# Fitting a minibinder to a Bacillota thioesterase

This site on a thioesterase from Bacillota mixes nonpolar side chains with acidic and basic ones, spread over a helix, strands and a loop. The chemical problem is to cover the nonpolar surface without stripping water from charges and leaving them unpaired. A 93-residue minibinder meets the site with two helices.

Target sequence: MDFTIKPNSQGEISEVVVLDNTAIKMGSGKSPVYATPALVALMENAAILACESQLPEGYNTVGIAINVKHLAATPIGLTVTAKATLVEQDRKKLSFKIEAFDDAGKVGEATHDRFIIESAPFLAKAEAKKDLKK

Starting binder sequence: SRQALIARIEEILVSLAVDREEAKALIEESKAEIVVTAANVEEARKKGSGKELEEAEARARKSENTLENDRFELALIEEDITDLSQLKAMLEQ

Co-folded model of the target and the binder:
Amino acid sequence: MDFTIKPNSQGEISEVVVLDNTAIKMGSGKSPVYATPALVALMENAAILACESQLPEGYNTVGIAINVKHLAATPIGLTVTAKATLVEQDRKKLSFKIEAFDDAGKVGEATHDRFIIESAPFLAKAEAKKDLKK
Amino acid sequence: SRQALIARIEEILVSLAVDREEAKALIEESKAEIVVTAANVEEARKKGSGKELEEAEARARKSENTLENDRFELALIEEDITDLSQLKAMLEQ
Repeated sequence: MDFTIKPNSQGEISEVVVLDNTAIKMGSGKSPVYATPALVALMENAAILACESQLPEGYNTVGIAINVKHLAATPIGLTVTAKATLVEQDRKKLSFKIEAFDDAGKVGEATHDRFIIESAPFLAKAEAKKDLKK
Repeated sequence: SRQALIARIEEILVSLAVDREEAKALIEESKAEIVVTAANVEEARKKGSGKELEEAEARARKSENTLENDRFELALIEEDITDLSQLKAMLEQ
């Protein structure tokens, strides 16, 4: 099945920095600032928003690579926004460039690859594992 | 029910078997394209045009990346077949 995603499709998502998504709370450091793992998750979500609404029902994507530079700290109370742009598609492989900003400016950037997959096998594996415990 | 889940897995395995054969065909197609792009690089090299060589080399790199991606797809399908076959067998015990 061939998939057509609009060239240069964009996705954007924001979140407020709170204690739960800080480095100290998430265990990625000792500072009460926005955690790098939280930034990574936000960036992946931006890429998902850029492409998954254009997929047929029963398909989604899985992240297969991400290279993140977290360039600046963001304190509790400010907002971080990730903006992903689809820059290349090769069959089922989607490549993104992602930037992130807080209220004061750029705080990160990434390159990210996702692969289009069918949902049914993934869901069936999860359900089978759950049923084994019965 | 467990029997309904087993039946659903069997349906998915049938579909994955079709997907696997399609993925294998794409790999053969990508291998054939690499032969073409490699020949185009050699022809551009003989002509001595730097721009034509750069363009041919870019197409060759893209064709190699496509093969890598096609192989990755096959690997994902084969992993799902293996995992679901194993889980089905466990559910049948």

All structures and binding outcomes here are computed, and none has been tested by experiment. Each round makes replacements in the current lead, the best binder so far.

## Round 1

Q: Binder L26, in helix 1, rests against target R91, and L84, in helix 2, against target P121, A124 and K125. Is predicted binding tighter or looser after L26R and L84A?

A: Much looser, and no reliable bound arrangement emerges. Arginine may repel R91 and alanine may leave a gap, but their effects cannot be separated.

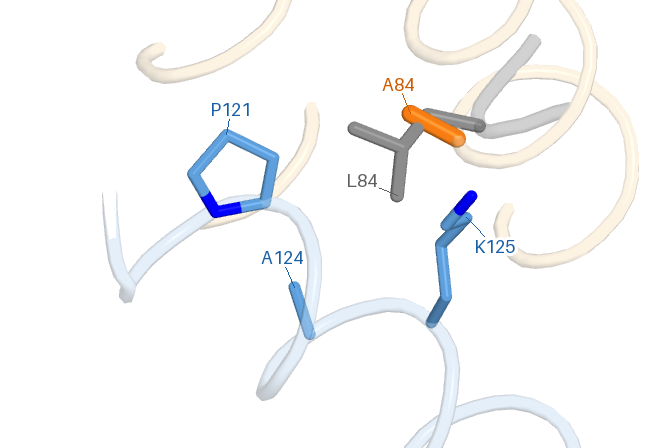
L84A, overlaid on the earlier design's pose near target P121, A124 and K125, with the old side chain gray, the new one orange and target residues blue. Throughout, dashed lines are the polar contacts of just the one model drawn; the description keeps to bonds found in a majority of the models.

## Round 2

Q: Binder S30, in helix 1, hydrogen-bonds to target R91, while L76, in helix 2, grazes target F115 and I117. Are S30Y and L76W bad news for predicted binding?

A: Yes, very bad news. The binder cannot be placed with confidence, perhaps because one or both bulky rings crowd the interface.

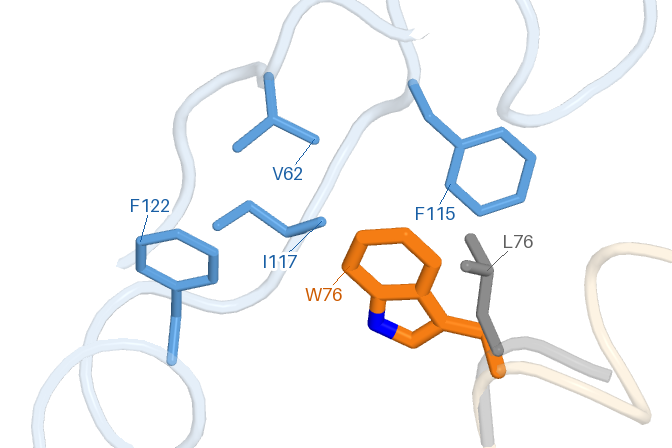
L76W near target V62, F115, I117 and F122.

## Round 3

Q: In binder helix 1, L5 touches target E127, A128 and D131, and I12 touches target A120 and P121. How does predicted affinity change with L5K and I12R?

A: It falls sharply, leaving no convincing complex. Charged side chains probably make poor partners for alanine and proline.

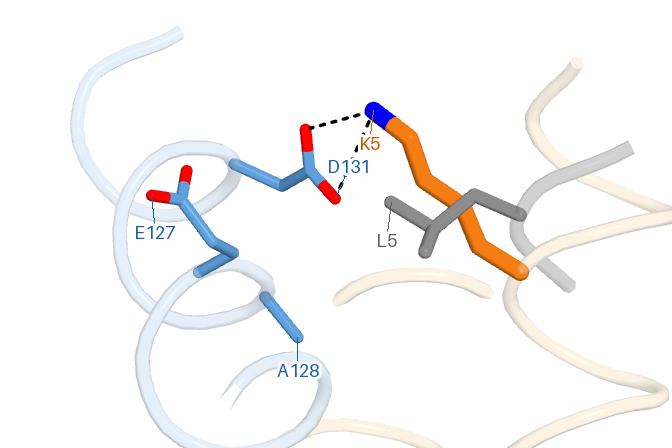
L5K near target E127, A128 and D131.

## Round 4

Q: Binder D80, in helix 2, lies against target P121 and forms a salt bridge with target K125. Is D80N a predicted improvement or regression in binding?

A: An improvement, and it becomes the current lead. Asparagine keeps the P121 contact and hydrogen-bonds to K125. A neutral group likely costs less than a carboxylate to shield from water beside proline.

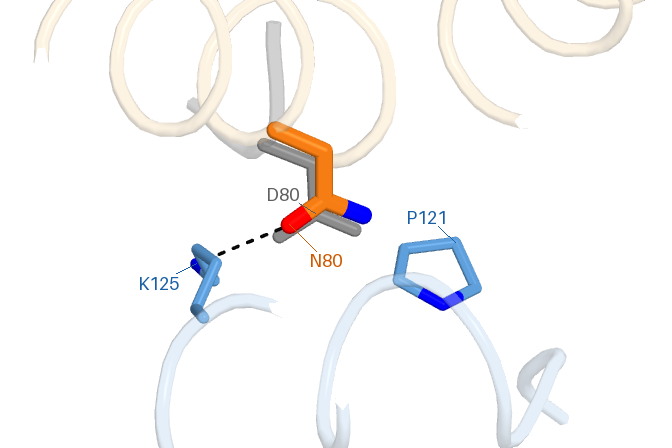
D80N near target P121 and K125.

## Round 5

Q: Binder D83, in helix 2, leans on target K125 and pairs with its charge. In which direction, if any, does D83S move predicted binding?

A: Steeply downward. Serine only brushes K125. With position 80 now neutral, this salt bridge may be especially valuable.

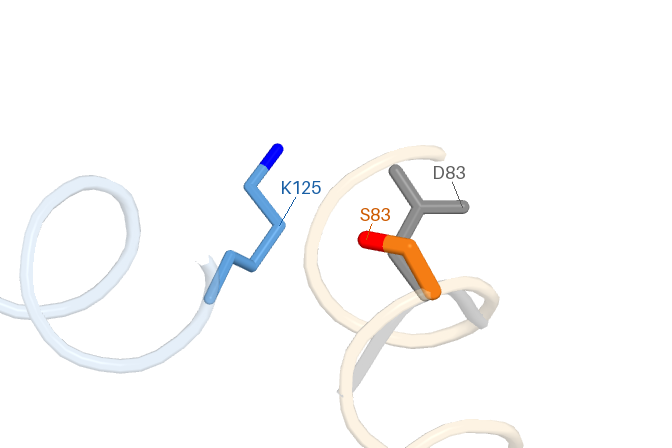
D83S near target K125.

## Round 6

Q: In binder helix 2, E73 touches target F115 and forms a salt bridge with K92, while N80 meets target P121 and K125. Are E73L and N80E worth making?

A: Probably not: a large loss of binding is predicted, with no dependable pose. Leucine cannot pair with K92, and glutamate returns a charge beside P121. Either could be responsible.

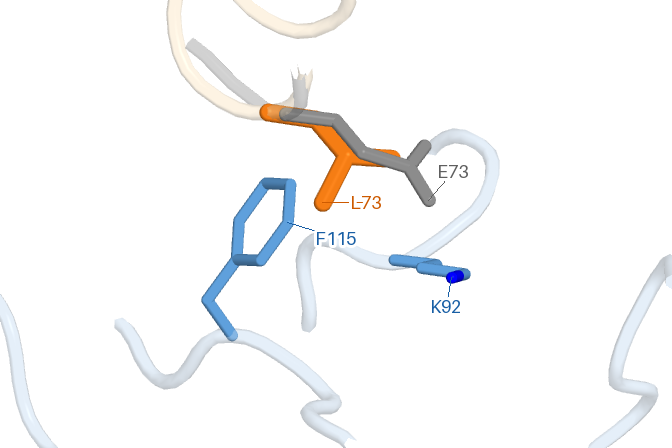
E73L, overlaid on the earlier design's pose near target K92 and F115.

## Round 7

Q: Binder E73 meets target K92 and F115, and M90, farther along helix 2, touches target L132. Tighter or looser predicted binding after E73D and M90Q?

A: Tighter, and both are carried forward. Aspartate keeps the packing and salt bridge, glutamine still touches L132, and binder L5 loses contact with target D131. These contacts explain neither the gain nor which replacement supplies it.

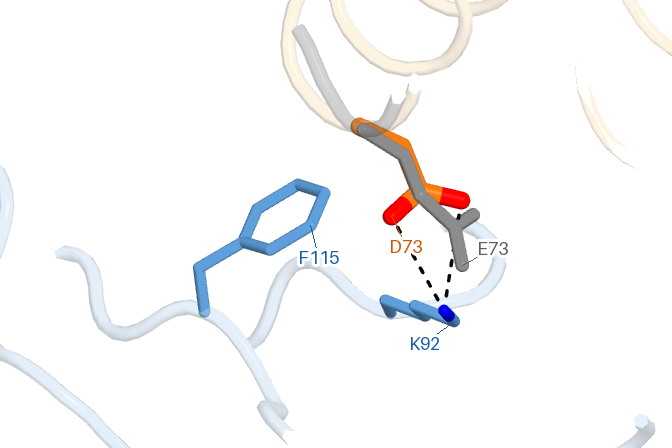
E73D near target K92 and F115.

## Round 8

Q: Binder L16, in helix 1, touches target P121, while E64, in helix 2, has no lasting target contact. Do L16Q and E64Q spell bad news for predicted binding?

A: Neither good nor bad, so the current lead stays. Q16 still touches P121 and Q64 finds no partner. Binder L5 regains target D131 and N80 settles against target K125. Both replaced positions appear to tolerate glutamine.

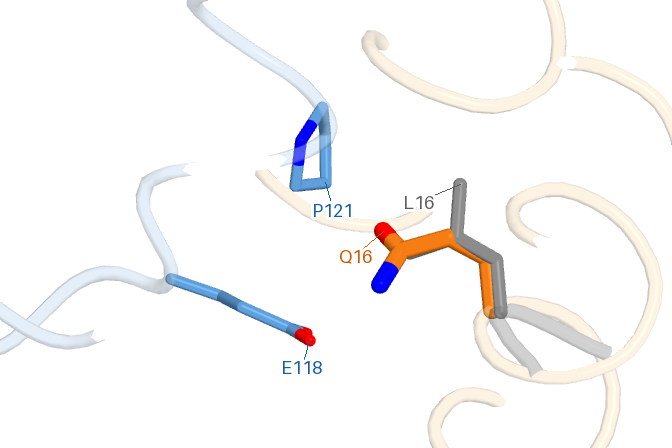
L16Q near target E118 and P121.

## Round 9

Q: Binder R2, in helix 1, holds target D131 by a salt bridge and a hydrogen bond to its backbone, and L16 touches target P121. What happens to predicted affinity with R2T and L16Q?

A: It holds about steady, and neither is kept. T2 hydrogen-bonds to D131 and Q16 retains P121. Binder R8 loses its salt bridge to target E127, but added packing by binder L5 and L91 may compensate.

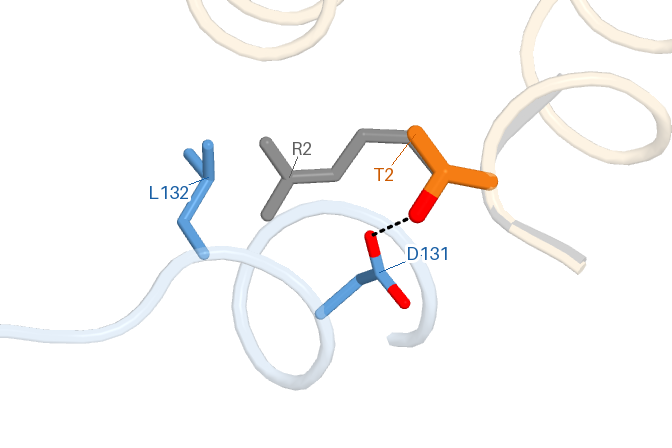
R2T near target D131 and L132.

## Round 10

Q: In binder helix 2, T66 hydrogen-bonds to target D90, while D73 pairs with target K92 and touches F115. For predicted binding, is T66Q with D73L an improvement or a regression?

A: A large regression, without a trustworthy pose. Both variants with leucine at 73 fare badly, suggesting that K92 needs an acidic partner, although neither isolates that replacement.

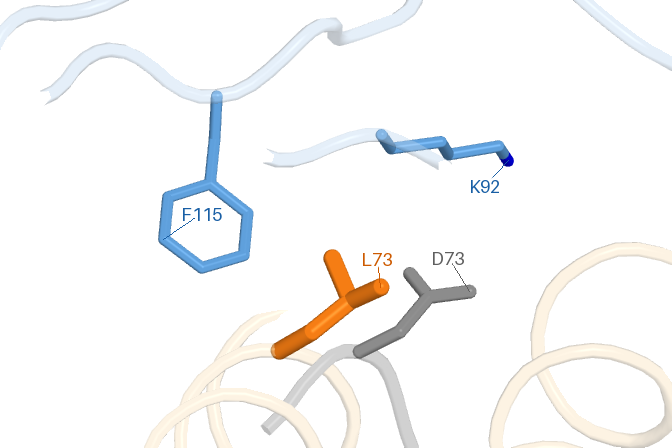
D73L near target K92 and F115.

## Round 11

Q: Binder L84 nestles among target P121, A124 and K125. Which way, if any, does modeled binding move with L84Y?

A: Far downward. Tyrosine hydrogen-bonds to the backbone of P121 and K125 but loses A124. Binder R2 also loses its bonds to target D131, and L5 its contact with target E127. The larger ring may push the binder out of position.

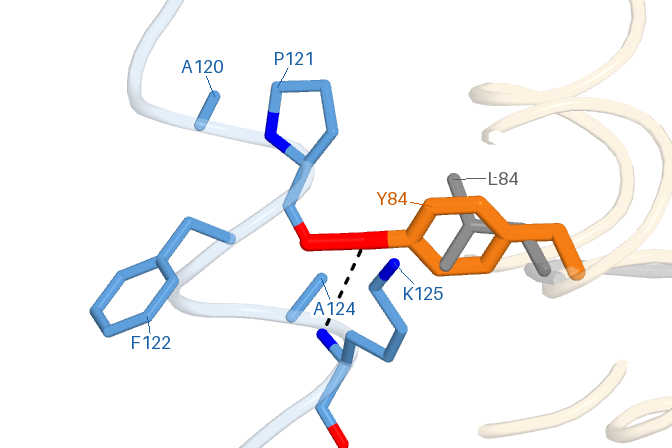
L84Y near target A120, P121, F122, A124 and K125.

## Round 12

Q: In binder helix 2, N69 hydrogen-bonds to target D90 and touches K93, while N80 touches target P121 and hydrogen-bonds to K125. Is N69T with N80L worthwhile?

A: Probably: a gain in binding is predicted, and both enter the current lead. T69 keeps the hydrogen bond and now lies against target D90, R91 and F115. L80 gives up K125 and covers target P121 and F122. Better nonpolar packing is a plausible reason, though neither replacement can take sole credit.

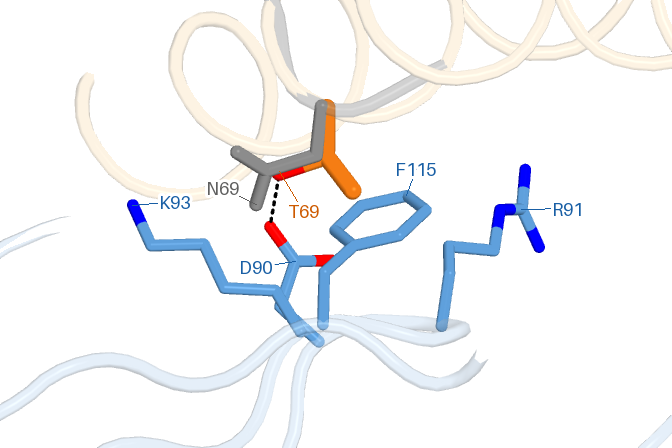
N69T near target D90, R91, K93 and F115.

## Round 13

Q: Binder E29, in helix 1, forms a salt bridge with target R91. Is binding expected to be tighter or looser after E29K?

A: Neither, really, so E29 stays. Lysine makes no persistent target contact. The bridge may be dispensable because binder D70 also pairs with R91.

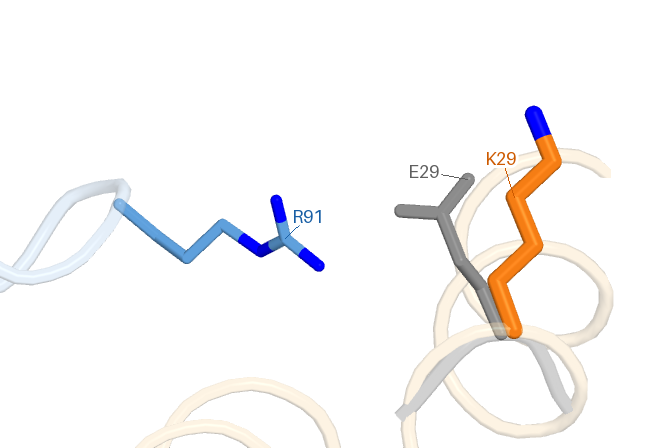
E29K near target R91.

## Round 14

Q: Binder L26 now only skims target R91, while T66 rests on target D90 and R91 and hydrogen-bonds to D90. Are L26E and T66N bad news for modeled binding?

A: Yes, it weakens. E26 gains a salt bridge to R91 as binder E29 loses its own, and binder T69 loses R91 too. N66 makes a backbone hydrogen bond to R91 but leaves D90. The lost contacts likely outweigh the new ones.

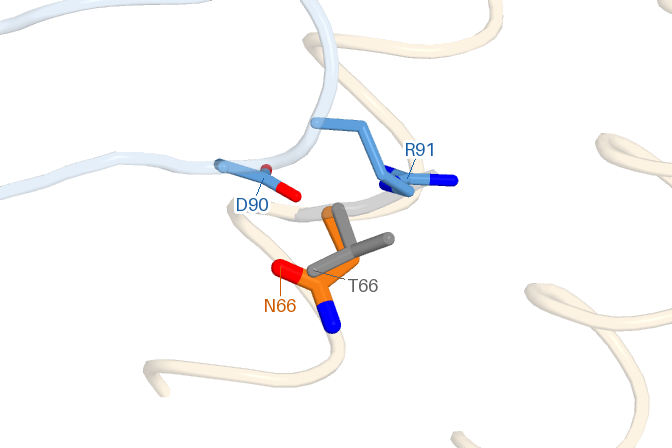
T66N near target D90 and R91.

## Round 15

Q: In binder helix 2, K62 forms a salt bridge with target E88, and L91 touches target A128, D131 and L132. How does predicted affinity respond to K62R and L91F?

A: It falls. R62 loses E88, while F91 keeps leucine's partners. Binder L87 gains target L132, but R2 and L5 lose their holds on target D131 and E127, respectively. The missing E88 bridge, crowding by the ring, or both may be responsible.

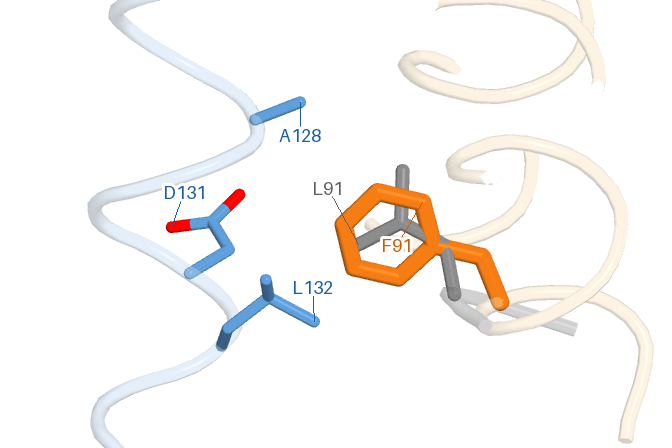
L91F near target A128, D131 and L132.

## Round 16

Q: In binder helix 2, T69 meets target D90, R91 and F115, and F72 lies against target I64 and F115. Is T69P with F72M a predicted improvement or regression in binding?

A: A severe regression, with the bound arrangement left uncertain. Proline lacks threonine's hydroxyl and may distort the helix, while methionine removes an aromatic surface. Their separate costs are unknown.

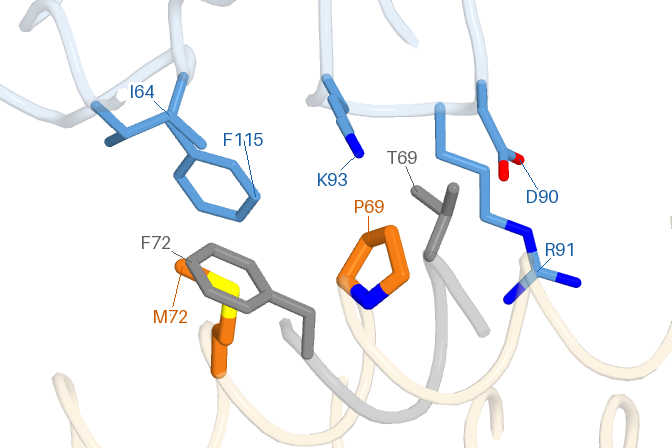
T69P and F72M near target I64, D90, R91, K93 and F115.

## Round 17

Q: Binder L84 sits against target P121, A124 and K125. Is L84F worth making?

A: Probably not: binding is predicted to fall greatly. Phenylalanine keeps those neighbors, but binder R2 loses its salt bridge to target D131, L5 loses target E127 and I12 loses target A120. As with tyrosine, extra bulk here seems to dislodge helix 1.

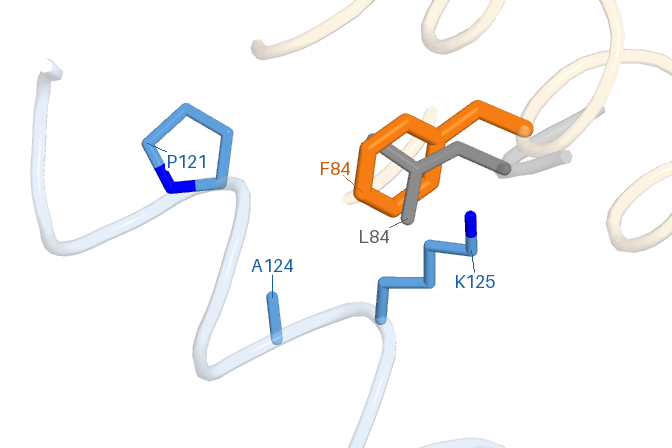
L84F near target P121, A124 and K125.

## What this target wants from a binder

The best design comes from round 12 and carries N69T, E73D, D80L (by way of asparagine) and M90Q. It is predicted to bind far better than the start, with a confidently modeled interface.

Final binder sequence: SRQALIARIEEILVSLAVDREEAKALIEESKAEIVVTAANVEEARKKGSGKELEEAEARARKSENTLETDRFDLALIEELITDLSQLKAQLEQ

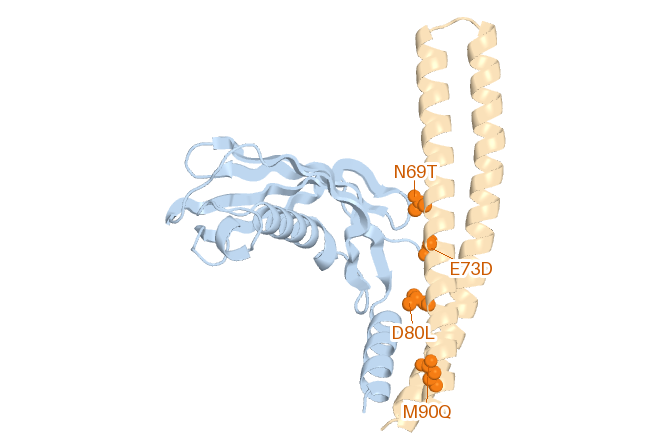
The final complex, with the target pale blue, the binder pale orange and side chains that differ from the start as orange spheres.

Binder helix 2 carries most of the interface. Single replacements give the clearest lessons: the predictions favor aspartate at 83 for target K125, leucine over aromatic rings at 84, and a neutral side chain at 80.

Paired replacements give more tentative support to leucine at 80, threonines at 66 and 69 by target D90, an acid at 73 for target K92, lysine at 62 for target E88, and nonpolar packing from 5, 12, 72 and 91. Binder positions 2, 16, 29 and 64 tolerate the replacements tried.

The predictions argue against losing the charge at 83 or enlarging 84, and less certainly against charges at 5 and 12, large rings at 30, 76 and 91, and proline at 69. They favor side chains that fit their own neighbors while leaving the rest of the interface seated.